# Substitutions in a minibinder against Kaistella carnis glyoxalase

Target, the glyoxalase or one domain of it: MITKLDLRETLDIPVLENSTEVENFQNQTLRPILKLQNDHFVTLFESYAKRQKSDYDTLSGAKKRTFIEISLQKDMVLKNTFIGMTIGLFTSEELAVYAAQHKDYNRRIVTMIIERLKSHTQS

Starting binder, 75 residues in three helices: HVTFAEVRERIDRVPDERAERGVHSRALDDRFDDAAWAFADVRLRSGGSDDDEETQRVLRVLAALLERLLREVRQ

The site combines a target loop containing I13, P14 and L16 with helices bearing M112, E115 and the basic residues R31, R65 and R116. The binder's first helix faces target R65, E115 and S119, its second crosses the middle of the site, and its third covers the loop.

Every structure and outcome here is computed, and none rests on a binding measurement. Each candidate is made from and compared with the working design, the best so far. Residues belong to the binder unless marked as the target's.

## E9A + I11F

What follows from removing a charge and adding a ring in helix 1?

Result: The calculation disfavors the candidate. Neither position holds a steady target contact before or after. Elsewhere, D34 replaces A38 against target I13, but the contacts do not explain the decline.

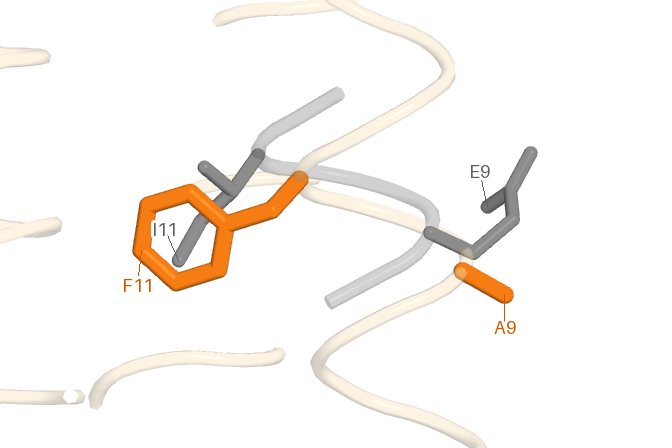
I11F and E9A, with no target residue near enough to draw; close-ups show old side chains in gray, new ones in orange and target residues in blue. In every panel, a dashed line is a polar contact in that particular model; some don't hold up in repeat predictions, and the text doesn't count them.

## P15W + R57L

How do two new hydrophobic side chains fare?

Result: The modelled interface deteriorates sharply. In helix 1, W15 keeps the proline's contact with target S119, adds target H120 and hydrogen-bonds to the target T121 backbone. In helix 3, L57 rests on target P14, which arginine only grazed. These gains leave the outcome unexplained.

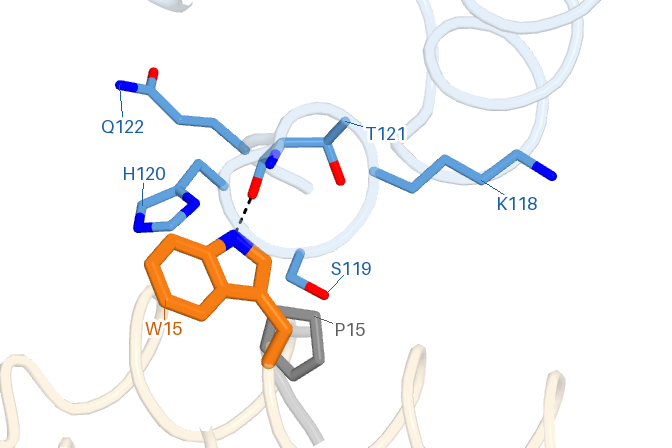
P15W beside target S119, H120 and T121.

## W37F + D50R

What about a smaller ring in helix 2 and a charge reversal in a loop?

Result: The pair is strongly disfavored, and no reliable pose emerges. W37 lay against target Q26, R31, L34 and M112 and hydrogen-bonded to target N27; D50 had no steady contact. Phenylalanine cannot donate that bond, but either substitution could be responsible.

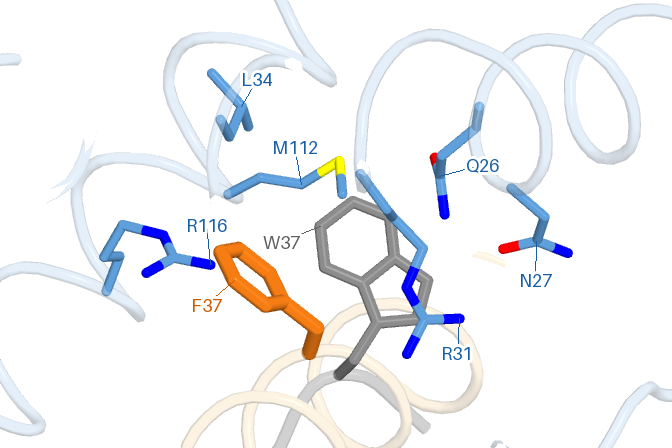
W37F among target Q26, N27, R31 and M112.

## F32L + F39L + L44F + L62I

Can hydrophobic residues in helices 2 and 3 be exchanged for others?

Result: The modelled interface deteriorates greatly, leaving the binder's placement uncertain. F32 touched target S119, F39 grazed target E115, L44 met target R108 and T111, and L62 met target I13. All stay nonpolar, so shape may matter.

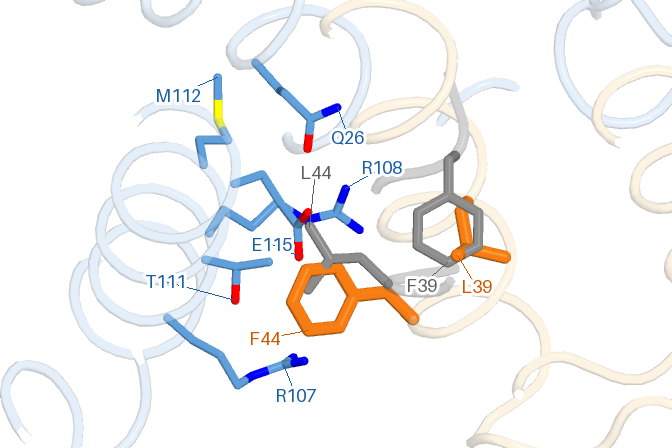
L44F and F39L near target R108, T111 and E115.

## F32M + E54P

What do methionine in helix 2 and proline in helix 3 do?

Result: The modelled interface is about as good as before, and the working design stays. Position 32 leaves target S119, while position 54 loses target L16 and a hydrogen bond to the target E17 backbone. These contacts appear dispensable here.

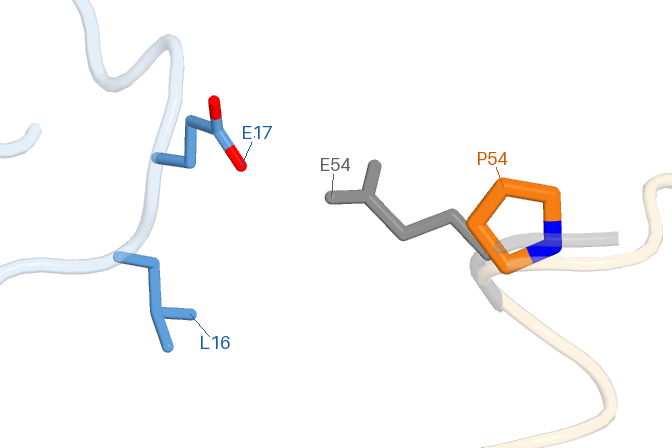
E54P beside target L16 and E17.

## P15A + D16K + W37Y + R45Y

What happens when helices 1 and 2 change together?

Result: The calculation strongly disfavors this set and finds no dependable pose. D16K puts a positive charge where an acid paired with target R65, and R45Y removes the partner of target E23. Either could hurt, as could altering P15 at target S119 or the central W37.

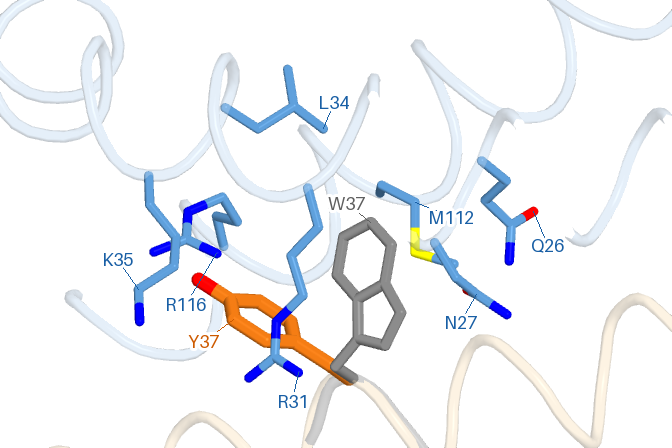
W37Y, laid onto the earlier design's pose, near target Q26, N27, R31 and M112.

## D16S + R57Q

Can neutral polar residues replace these charges?

Result: The candidate is heavily disfavored, with no trustworthy placement. R57 only brushed the target loop, so losing the salt bridge from D16 to target R65 is the likelier cause.

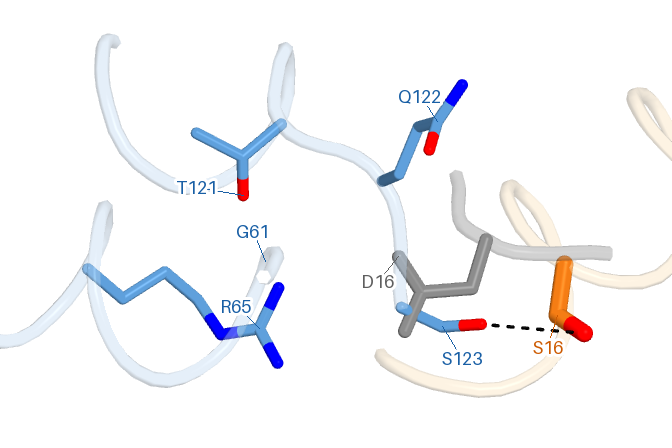
D16S near target R65.

## D33G + E54A

What comes of trimming two acids?

Result: The modelled interface deteriorates markedly, and the pose shifts. In helix 2, D33 formed salt bridges with target R31, K35 and R116; glycine merely grazes the last. A54 loses the target loop, but E54P did so in a candidate that held level, which points toward D33G.

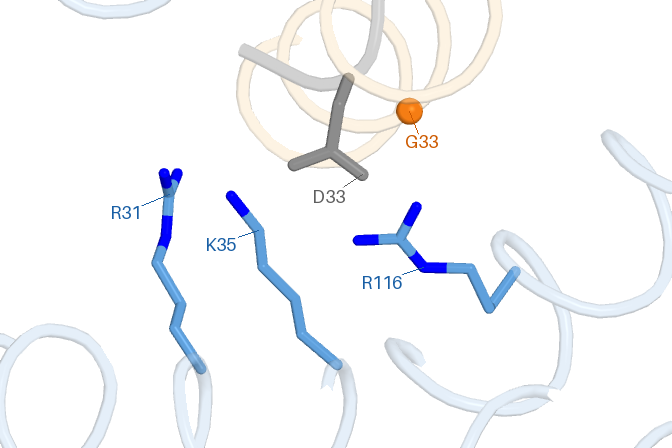
D33G facing target R31, K35 and R116.

## A36Y + W37L + V42Y + L44Q

How does reshaping helix 2 turn out?

Result: It is strongly disfavored by the calculation. Y36 reaches target S119 and Y42 hydrogen-bonds to target N27, but L37 trades the tryptophan's broad contacts for target R116, and Q44 keeps only target T111. The binder shifts and R8 loses target E115, perhaps because the central packing has changed.

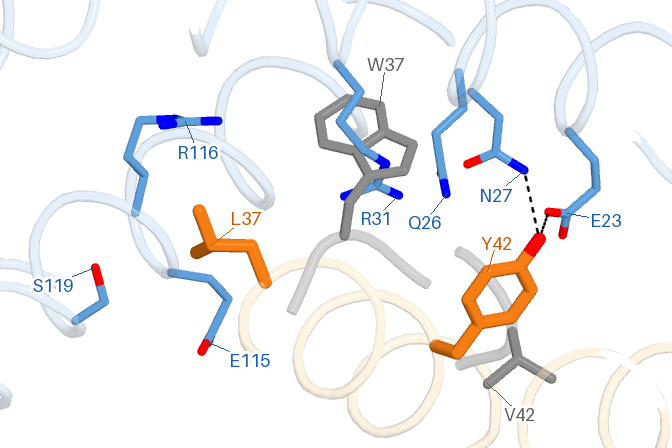
W37L and V42Y near target N27, R31 and R116.

## R8Q + D33E

What is the effect of neutralizing an arginine and lengthening an acid?

Result: The modelled interface deteriorates severely, with no settled pose. Q8 cannot keep the salt bridge from helix 1 to target E115. E33 retains its charge, though its extra reach may fit the target's basic cluster poorly.

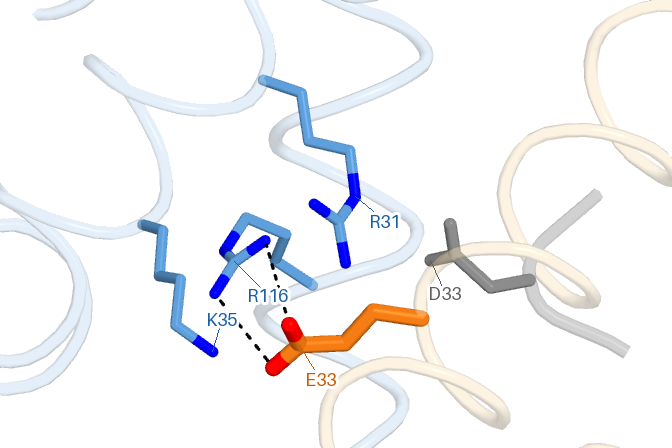
D33E facing target R31, K35 and R116.

## F32H + R45Y

How do two polar rings behave in helix 2?

Result: The calculation strongly disfavors them and cannot place the binder reliably. R45 lay on target L16, hydrogen-bonded to target E17 and S19, and paired with target E23. Losing that network probably matters more than changing F32's contact with target S119.

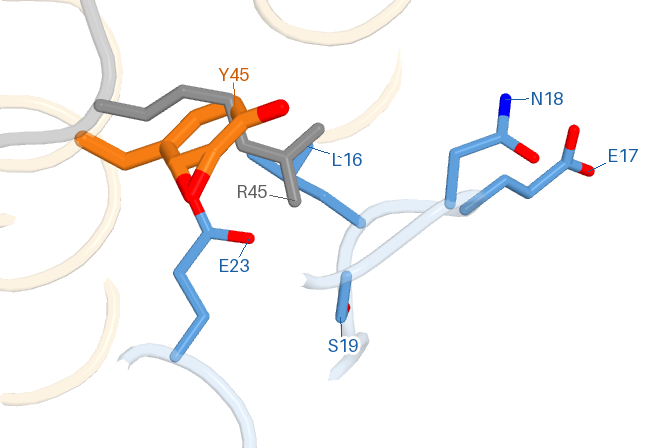
R45Y near target L16, E17, S19 and E23.

## R45K + V61Y

What about lysine in helix 2 with tyrosine in helix 3?

Result: The modelled interface deteriorates greatly. Yet K45 keeps target L16, E17 and E23, exchanging a hydrogen bond to target S19 for one to the target N18 backbone, and Y61 still meets target P14. Elsewhere D33 loses target K35 and E54 approaches the like-charged target E17, but no cause is clear.

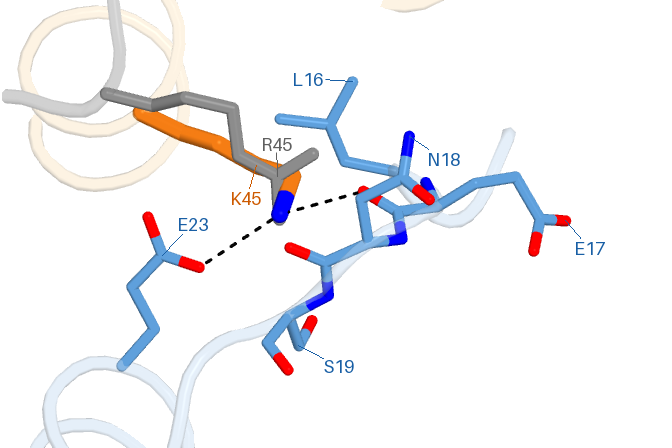
R45K beside target E17, N18, S19 and E23.

## R8V + D33M

Can nonpolar side chains serve at these positions?

Result: The pair is heavily disfavored, and its pose is unresolved. Valine cannot form a salt bridge with target E115, nor methionine with target R31, K35 or R116, which plausibly explains the decline.

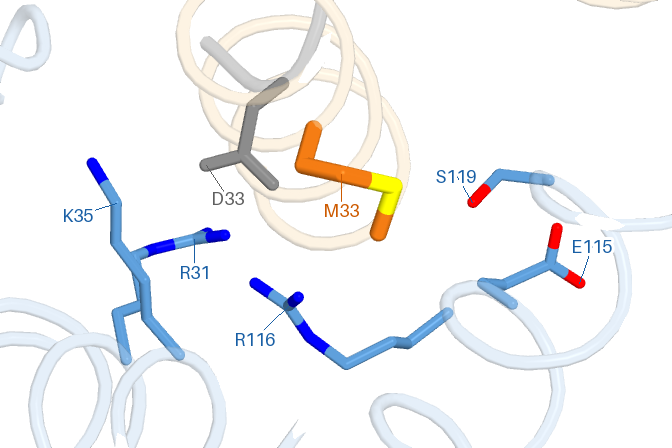
D33M near target R31, K35 and R116.

## F32L + G47E

What follows from leucine in helix 2 and an acid in the next loop?

Result: The calculation favors this candidate, which becomes the working design. L32 keeps the contact with target S119, and position 47 still has no steady partner. R18 gains a hydrogen bond to the target S119 backbone, while salt bridges from D33 to target K35 and R43 to target E115 disappear. Neither substitution can take sole credit.

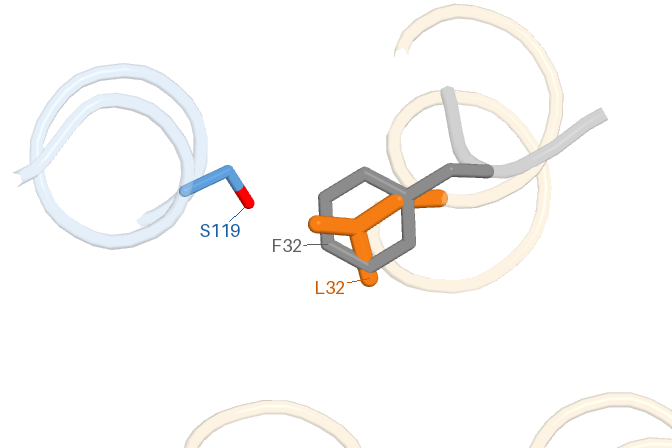
F32L beside target S119.

## P15L + L44W

How do larger side chains fare in helices 1 and 2?

Result: The modelled interface deteriorates sharply. L15 settles on target S119, which proline now only grazed, while W44 keeps target R108 but loses target T111. D41 gains a salt bridge to target R108, yet loses its hydrogen bond to target N27, as R45 does with target E17. The bulky ring may disturb its neighbors.

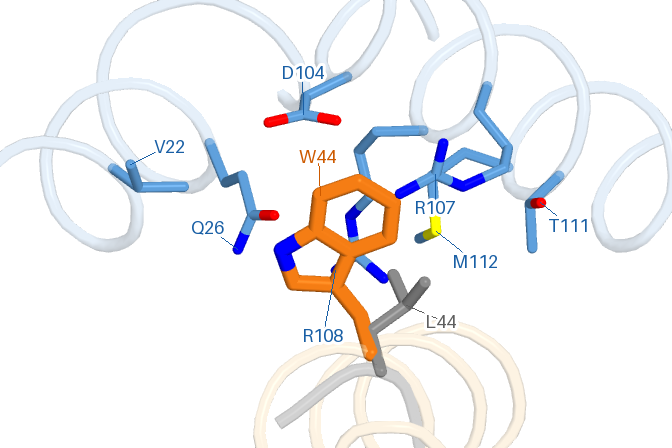
L44W near target R108 and T111.

## R8Y + E72Y

What do tyrosines in helices 1 and 3 bring?

Result: They are strongly disfavored, with no credible pose. E72 had no steady target contact, so suspicion falls on losing R8's salt bridge to target E115.

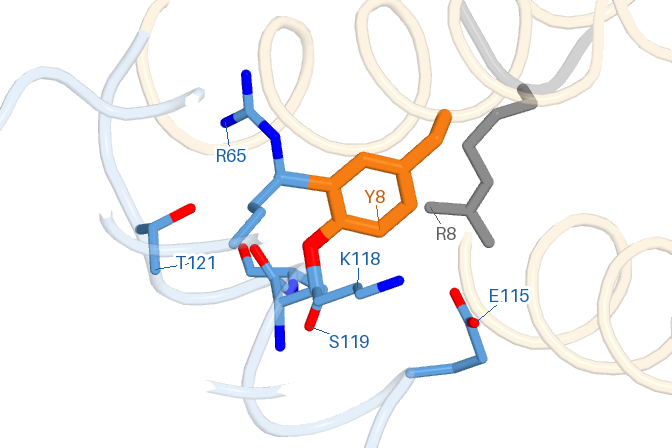
R8Y near target E115 and K118.

## D12S + L28W

What about serine in helix 1 and tryptophan in helix 2?

Result: The modelled interface deteriorates badly, leaving the pose in doubt. D12 lay against target R65 in a salt bridge that serine cannot make. L28 had no steady target contact, though tryptophan there might strain the binder's fold.

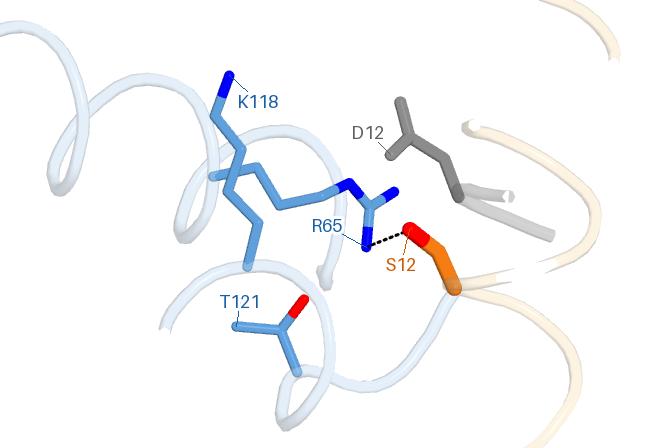
D12S near target R65.

## D12H + R45H

Can histidine stand in for both an acid and a base?

Result: The calculation strongly disfavors this, and no firm placement emerges. Histidine is mostly neutral, so the salt bridges from D12 to target R65 and from R45 to target E23 are probably both forfeited.

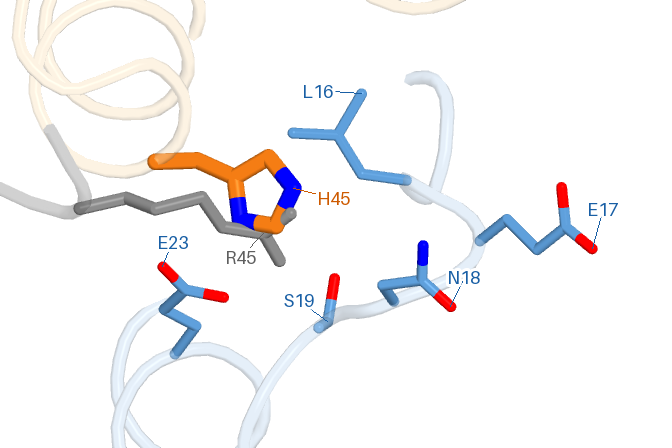
R45H near target L16, E17 and E23.

## I11F + P15L + D29Q + W37F

How do these substitutions in helices 1 and 2 combine?

Result: The modelled interface improves, and this becomes the working design. F11 now reaches target S119, and L15 rests on target R65 and S119. Unlike the unengaged aspartate, Q29 hydrogen-bonds to target S119 and H120. F37 loses the hydrogen bond to target N27 but lies against target Q26, N27, R31 and M112. Meanwhile L32 loses target S119 and D33 loses target R31.

The fuller contact around target S119 may explain the gain. I11F, P15L and W37F each appeared in a disfavored candidate, so a combination's outcome says little about any one member.

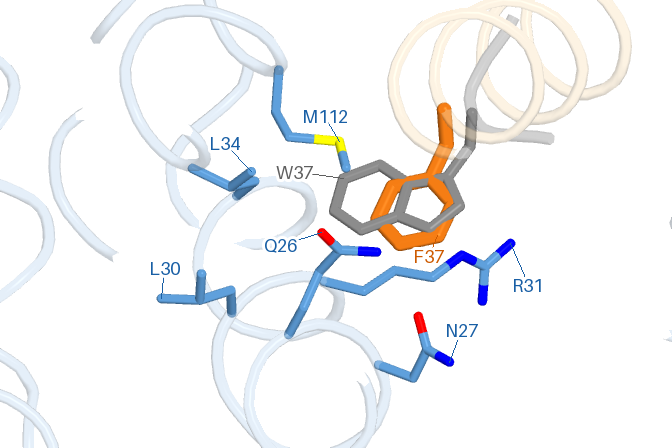
W37F among target Q26, N27, R31 and M112.

## The final design

The best design overall carries I11F + P15L + D29Q + F32L + W37F + G47E. The calculation favors it over the start and predicts its interface confidently.

Final sequence: HVTFAEVRERFDRVLDERAERGVHSRALQDRLDDAAFAFADVRLRSEGSDDDEETQRVLRVLAALLERLLREVRQ

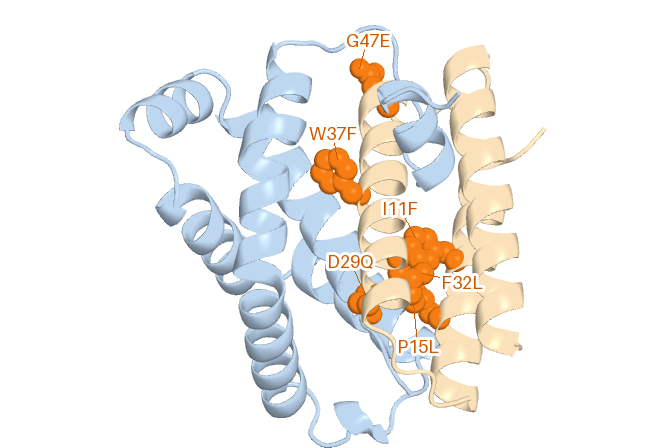
The final complex, with the target pale blue, the binder pale orange and side chains that differ from the start as orange spheres.

## What this target wants from a binder

The predictions favor complementary charges: aspartates at 12 and 16 for target R65, aspartate at 33 for target R116, and arginines at 8 and 45 for target E115 and E23. Every candidate replacing one of these is strongly disfavored, even when it keeps the charge, though none changes that residue alone.

Between these charges, the predictions favor phenylalanine or tryptophan at 37 against target Q26, R31 and M112, and leucine at 44 against target R108 and T111. The best model also surrounds target S119 with hydrophobic residues at 11 and 15 and a hydrogen-bonding glutamine at 29, while valines at 58 and 61 cover target P14. Positions 32 and 54 appear more tolerant.

The predictions argue against breaking the charge pairs, against a ring or glutamine at 44, and against assuming that added bulk or extra contacts will improve the interface.